# Nanobody swaps against a putative bacterial pterin-4-alpha-carbinolamine dehydratase

The starting design was a 123-residue nanobody facing a putative bacterial pterin-4-alpha-carbinolamine dehydratase. All structures and effects on binding were computed, not measured.

Target sequence: MQLTEEQINELLRGHPDWARNGDGIERTFEFGSFVAAFGFMSSVALISENLFHHPEWRNVYGTVQIRITDHDAGGISTNDLAWIERVDALL

Starting nanobody: QVQLVETGGGLVQAGGSLRLSCAASGSTFSIRRMGWFRQAPGKEREFVATITMRFDVLYYADSVKGRFTISRDNGKNMVYLQMHSLKPEDTAIYYCAAAESAISNRVEDFNYWGQGTQVTVSS

Numbering is sequential along each chain, without an antibody scheme. In the nanobody's CDR2, F55 lay against target helix residues G39 and F40, and V57 against target strand residues F29 and F31. L58 paired its backbone with target E30, R54 reached target A89 and L91, and Y59 met target D17 and R27. CDR1's R33 formed a salt bridge with target D17, while CDR3's A102 and I103 touched target L91 and P16, respectively.

Each trial altered the nanobody and was compared with the reference, the best design so far. Swaps were carried forward only where stated.

## CDR2 and its neighboring loops

Trial 1 combined F55G and L58V. F55 had rested on target G39 and F40, and L58 on target E30 and F31. The variant was predicted to bind far more weakly and could not be placed reliably. Glycine probably left the hydrophobic patch uncovered, though the shorter valine may have contributed.

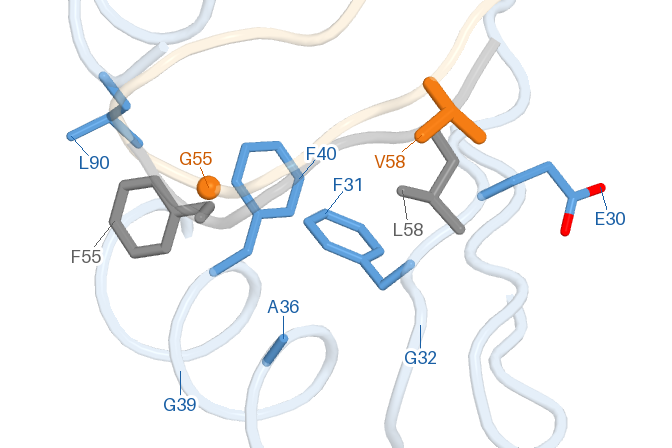
F55G and L58V near target E30, F31, G39 and F40, with old side chains gray, new ones orange and target residues blue. Throughout, dashed lines are the polar contacts of just the one model drawn; the text goes by what most predictions agree on, which may be fewer bonds.

Trial 2 introduced L58T, S101G and I103P. L58 had lain along the target strand and I103 against target P16, while S101 had no stable partner. Predicted binding was weaker, and the binding position became uncertain. Threonine offers less nonpolar surface than leucine, and glycine and proline could have reshaped CDR3.

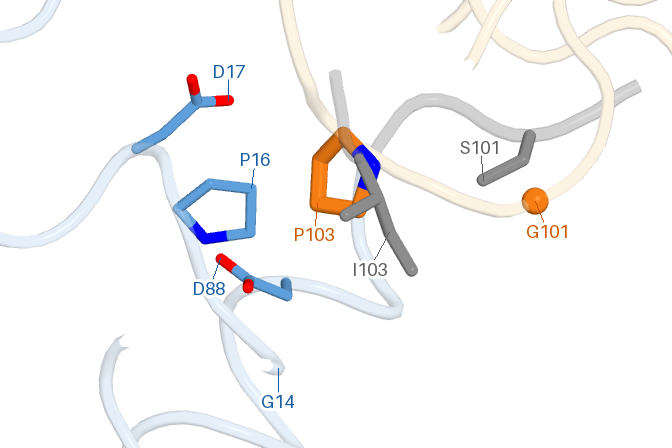
I103P and S101G near target P16, D17 and D88.

In trial 3, R54V and Y59E replaced residues that hydrogen-bonded to the target's A89 backbone and R27, respectively. The pair was predicted to bind much more weakly, leaving no dependable arrangement. Valine cannot hydrogen-bond through its side chain, and glutamate may have been repelled by target D17.

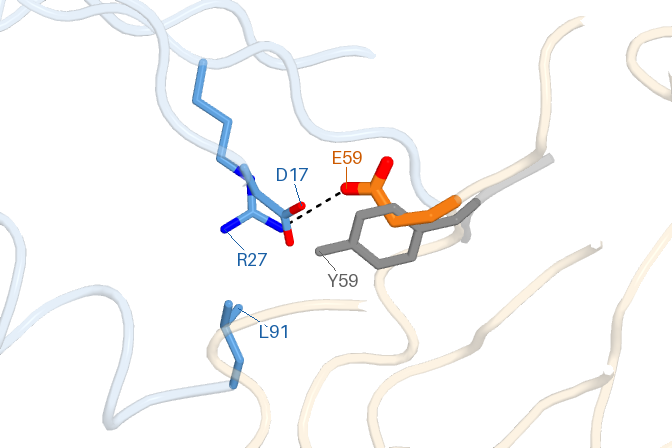
Y59E near target D17 and R27.

Trial 4 placed R54F and F55W at the neighboring positions that touched target L91 and the G39–F40 patch. Much weaker binding was predicted, with no clear placement. Two adjacent bulky rings may have crowded the site, and phenylalanine lacks arginine's polar tip.

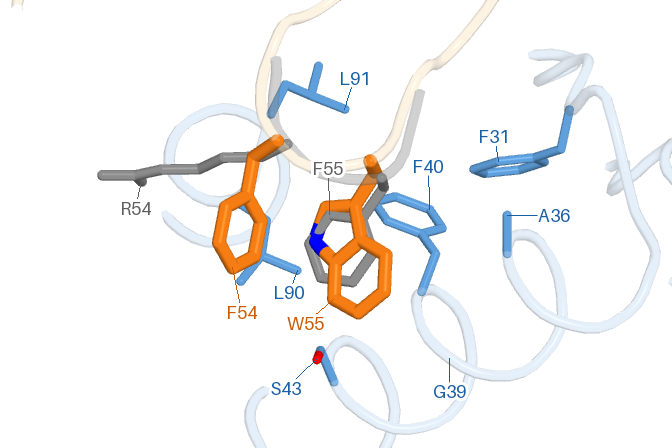
F55W and R54F near target G39, F40, L90 and L91.

Trial 5 paired R54L with V57I. R54 had engaged target A89 and L91, and V57 target F29 and F31. The design was predicted to bind more weakly. I57 extended its contacts to target F40 and L91, but L54 only grazed target L90 and L91. The extra packing perhaps failed to repay the lost hydrogen bond.

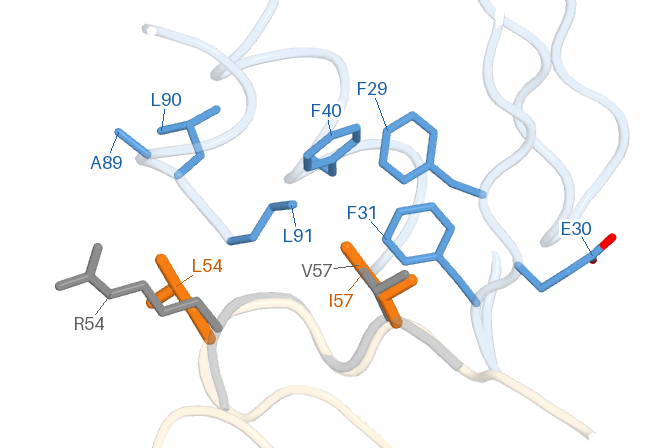
V57I and R54L near target F29, F31, F40 and L91.

F55P and V57E, in trial 6, changed two residues resting on the target's phenylalanines. The prediction was for far weaker binding, without a trustworthy pose. Proline removes the ring and restricts the backbone, while a glutamate would probably be costly to bury among aromatic groups.

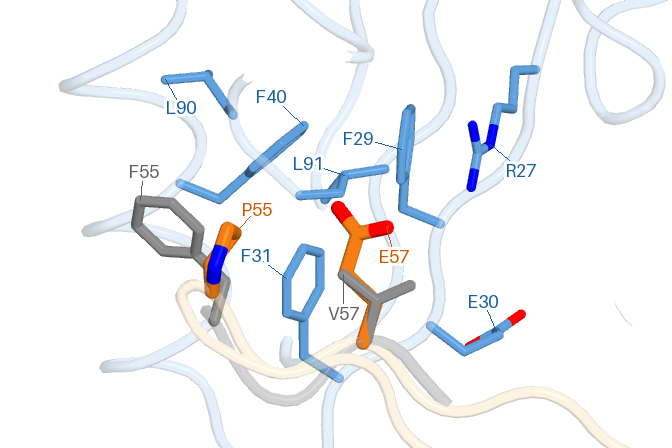
F55P and V57E near target F29, F31 and F40, with the variant laid onto the earlier design's pose.

Trial 7 brought together R54M, D56Y and Y59R. R54 and Y59 had held their original hydrogen bonds, whereas D56 only brushed target E30 to G32. This variant was predicted to bind far more weakly, and its position was unresolved. Plausible costs included losing arginine's hydrogen bond at 54 and adding a positive charge near target R27.

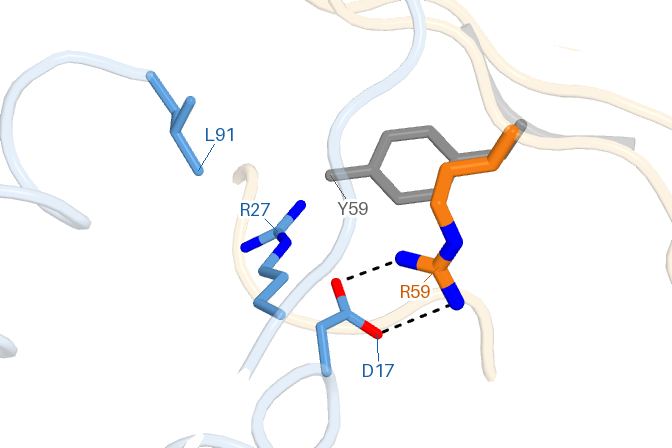
Y59R near target D17 and R27.

## CDR3 and the target's P16 loop and chain end

Trial 8 made R32H and A102V. R32 had lightly touched target A89 and L91, and A102 had leaned on target L91. Weaker binding was predicted. Both new residues remained near target L91, but Y59 lost its hydrogen bond to target R27. The loops may have shifted, though the contacts gave no clear cause.

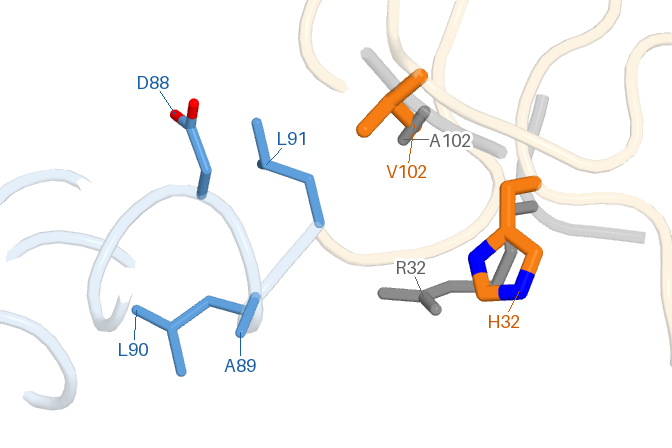
A102V and R32H near target A89 and L91.

In trial 9, I103R and S104F replaced one residue pressed against target P16 and another that skimmed it. Predicted binding was essentially unchanged. R103 hydrogen-bonded to the backbone of target G14 and F104 covered target P16, while R33 lost both its salt bridge and its proximity to target R27. Gains and losses may have balanced.

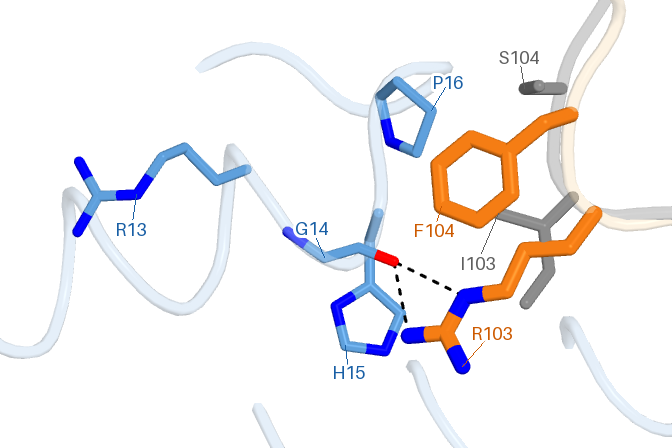
I103R and S104F near target G14 and P16.

Trial 10 changed the same two neighbors of target P16, using I103L and S104N. The variant was predicted to bind about as tightly as the reference. L103 moved against target D88, N104 took over target P16, and R33 no longer sat near target R27. This edge apparently tolerated varied side chains.

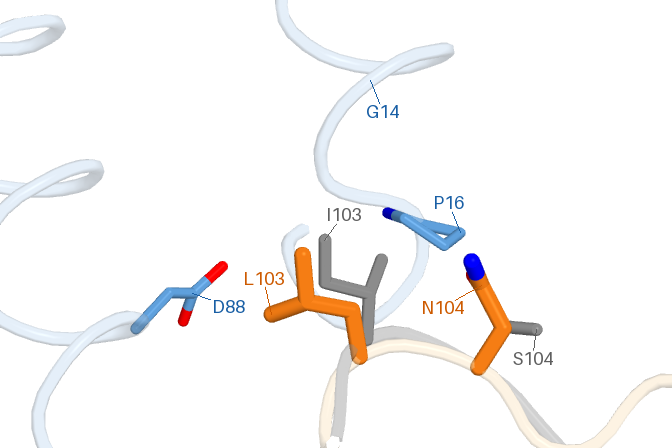
I103L and S104N near target P16 and D88.

Trial 11 joined R54I, at the contact with target A89 and L91, to F110M, at a CDR3 position without steady target contact. It was predicted to bind more weakly. Yet I54 lay against target L90 and L91, I54 and T52 both hydrogen-bonded to the target's L91 backbone, and F55 reached target S43 and L90. These gains did not explain the result; M110, still away from the target, may have supported CDR3 less well.

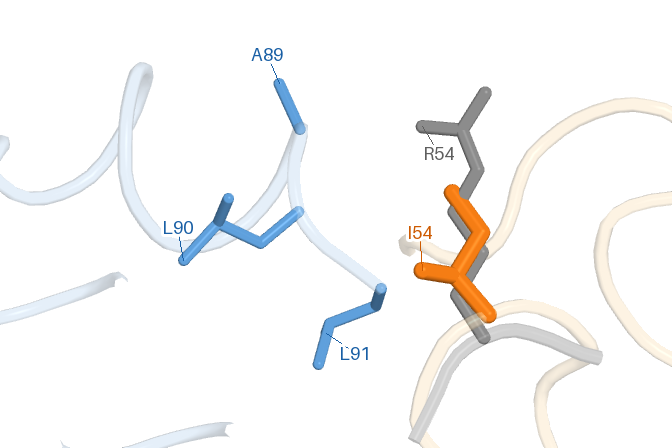
R54I near target A89, L90 and L91.

## The rim of the interface

Trial 12 combined M53R, D56N and S104G. M53 had no lasting contact, D56 brushed target E30 to G32, and S104 skimmed target P16. The design was predicted to bind more tightly and became the reference. G104 gained a backbone hydrogen bond to target D17, R53 grazed target L91, and N56 kept the same light contacts. Glycine's flexibility and a more positive charge on this acidic target could both have helped.

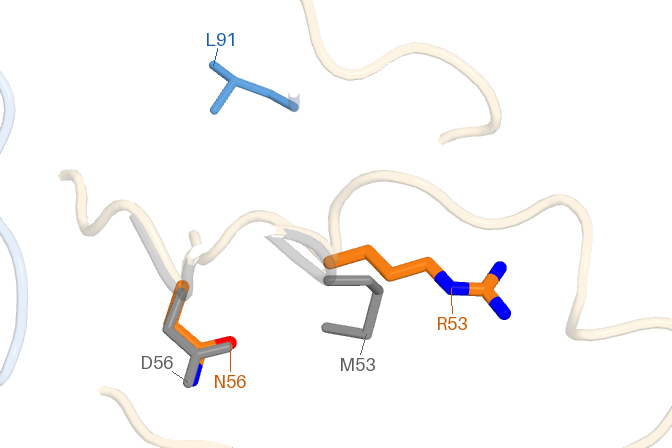
D56N and M53R with target L91.

Trial 13 applied Y59S and I103L. Y59 had touched target D17 and hydrogen-bonded to target R27, while I103 now rested on target P16 and D88. Tighter binding was predicted, and both swaps were carried forward. L103 kept the same partners and S59 had no steady ones. The tyrosine's contacts were therefore dispensable here, although the source of the gain was unclear.

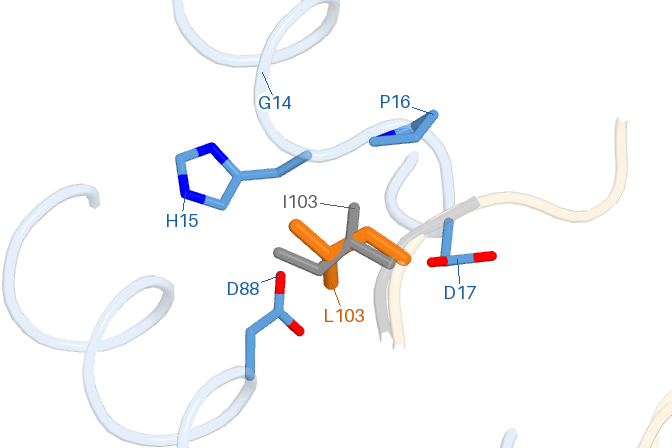
I103L near target P16 and D88.

Trial 14 introduced R33K, R53A and G104D. R33 and G104 had both bonded to target D17, and R53 had grazed target L91. The variant was predicted to bind more weakly. K33 lost the salt bridge, L103 left target P16, and A53 stayed marginal. D104 kept the backbone bond and touched target P16, but its charge beside target D17 was probably unfavorable.

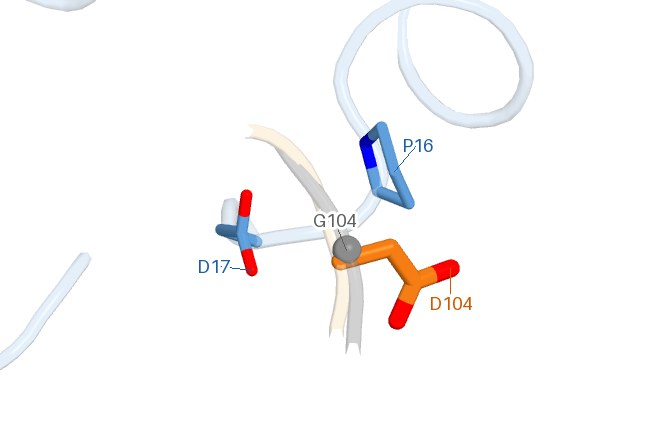
G104D near target P16 and D17.

In trial 15, A99S altered a residue without steady target contact, and A102G one that leaned on target L91. Predicted binding tightened, making this the reference. S99 still had no partner and G102 only brushed target D17. However, R32 gained a hydrogen bond to the target's D88 backbone and F55 reached target L91. A rearranged CDR3 may have let the other loops settle closer.

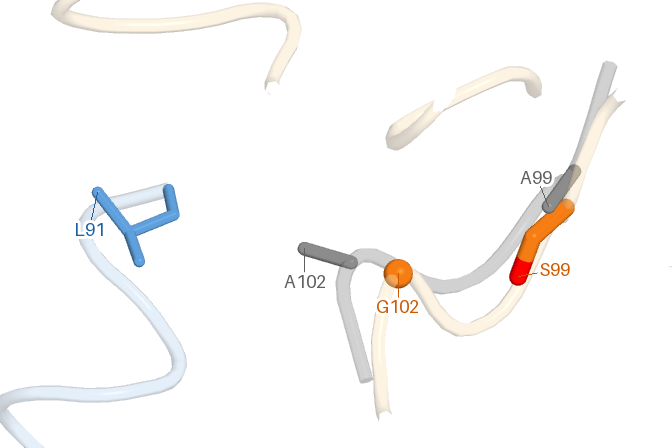
A102G and A99S near target L91.

## CDR1 and CDR2 around target L91

Trial 16 made R54I, V57H and G104K. R54 now packed against and hydrogen-bonded to target L90 and L91, V57 touched target F29, F31 and L91, and G104 bonded to target D17. Far weaker binding was predicted, with no reliable placement. A polar histidine probably suited the hydrophobic patch poorly, though either other swap could have added to the loss.

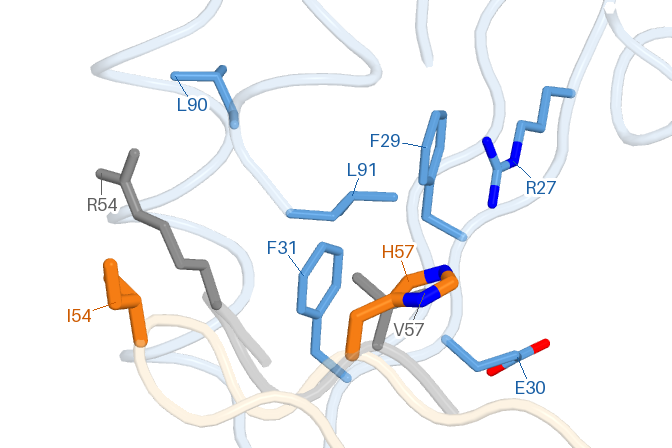
V57H and R54I near target F29, F31, L90 and L91.

Trial 17 combined R32I, R33K and T52S. R32 had hydrogen-bonded to the backbone of target D88 and A89, R33 had paired with target D17, and T52 had rested on target L91. The design was predicted to bind much more weakly. All three replacements made only glancing contacts, and F55 lost target L91. Losing both arginines' polar links likely loosened the grip.

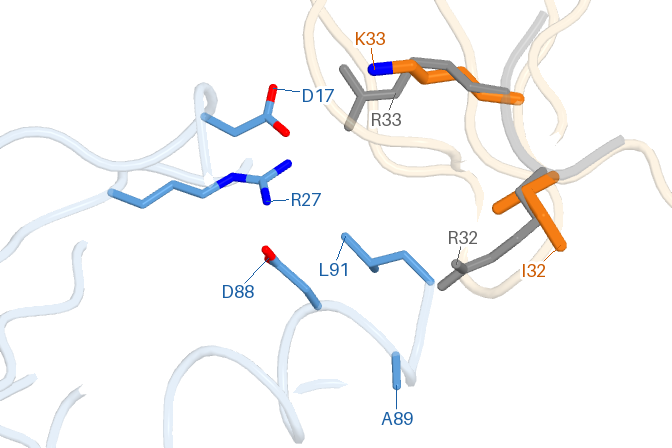
R32I and R33K near target D17, D88, A89 and L91.

In trial 18, R54Y and V57R replaced the residues lying against target L90 and L91 and against target F29, F31 and L91, respectively. The pair was predicted to bind far more weakly and found no convincing position. Arginine at 57 would put a long, charged group into a nonpolar site, and tyrosine may not have fitted at 54.

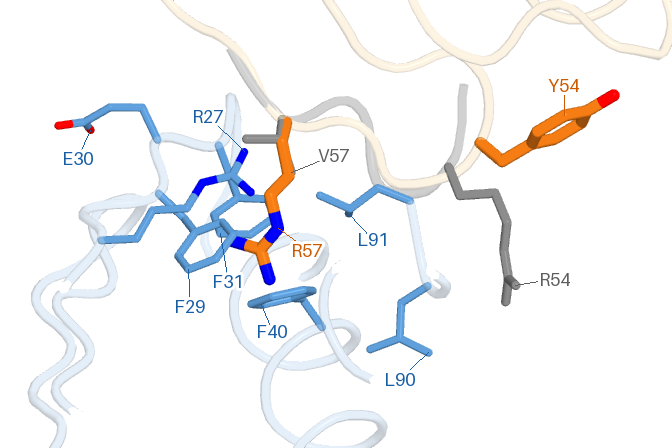
V57R and R54Y near target F29, F31, L90 and L91, with the variant laid onto the earlier design's pose.

## What the target favors

The best design came from trial 15 and carried M53R, D56N, Y59S, A99S, A102G, I103L and S104G. It had a confidently modelled interface and was predicted to bind much more tightly than the start.

Final nanobody: QVQLVETGGGLVQAGGSLRLSCAASGSTFSIRRMGWFRQAPGKEREFVATITRRFNVLSYADSVKGRFTISRDNGKNMVYLQMHSLKPEDTAIYYCAASESGLGNRVEDFNYWGQGTQVTVSS

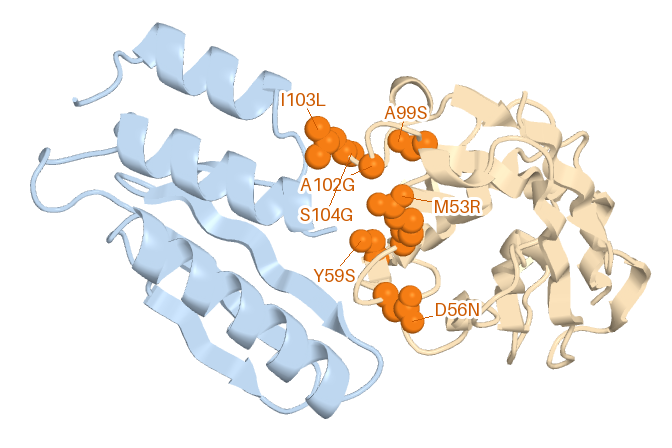
The final complex, with the target pale blue, the nanobody pale orange and side chains differing from the start as orange spheres.

The predictions favor a hydrophobic CDR2 core over target F29, F31, F40 and L91: phenylalanine at nanobody position 55, a compact nonpolar residue at 57, and leucine at 58, its backbone paired with target E30. Around it they favor arginines at 32 and 54, hydrogen-bonding to the backbone at the target's chain end, and at 33, facing target D17. At the rim, the best design had small residues at 59, 102 and 104, with leucine at 103 against target P16 and D88.

The predictions argue against polar or charged residues at 57, replacing R54 or F55, and placing an acid beside target D17. Because swaps always came in groups, these single-position preferences remain inferences.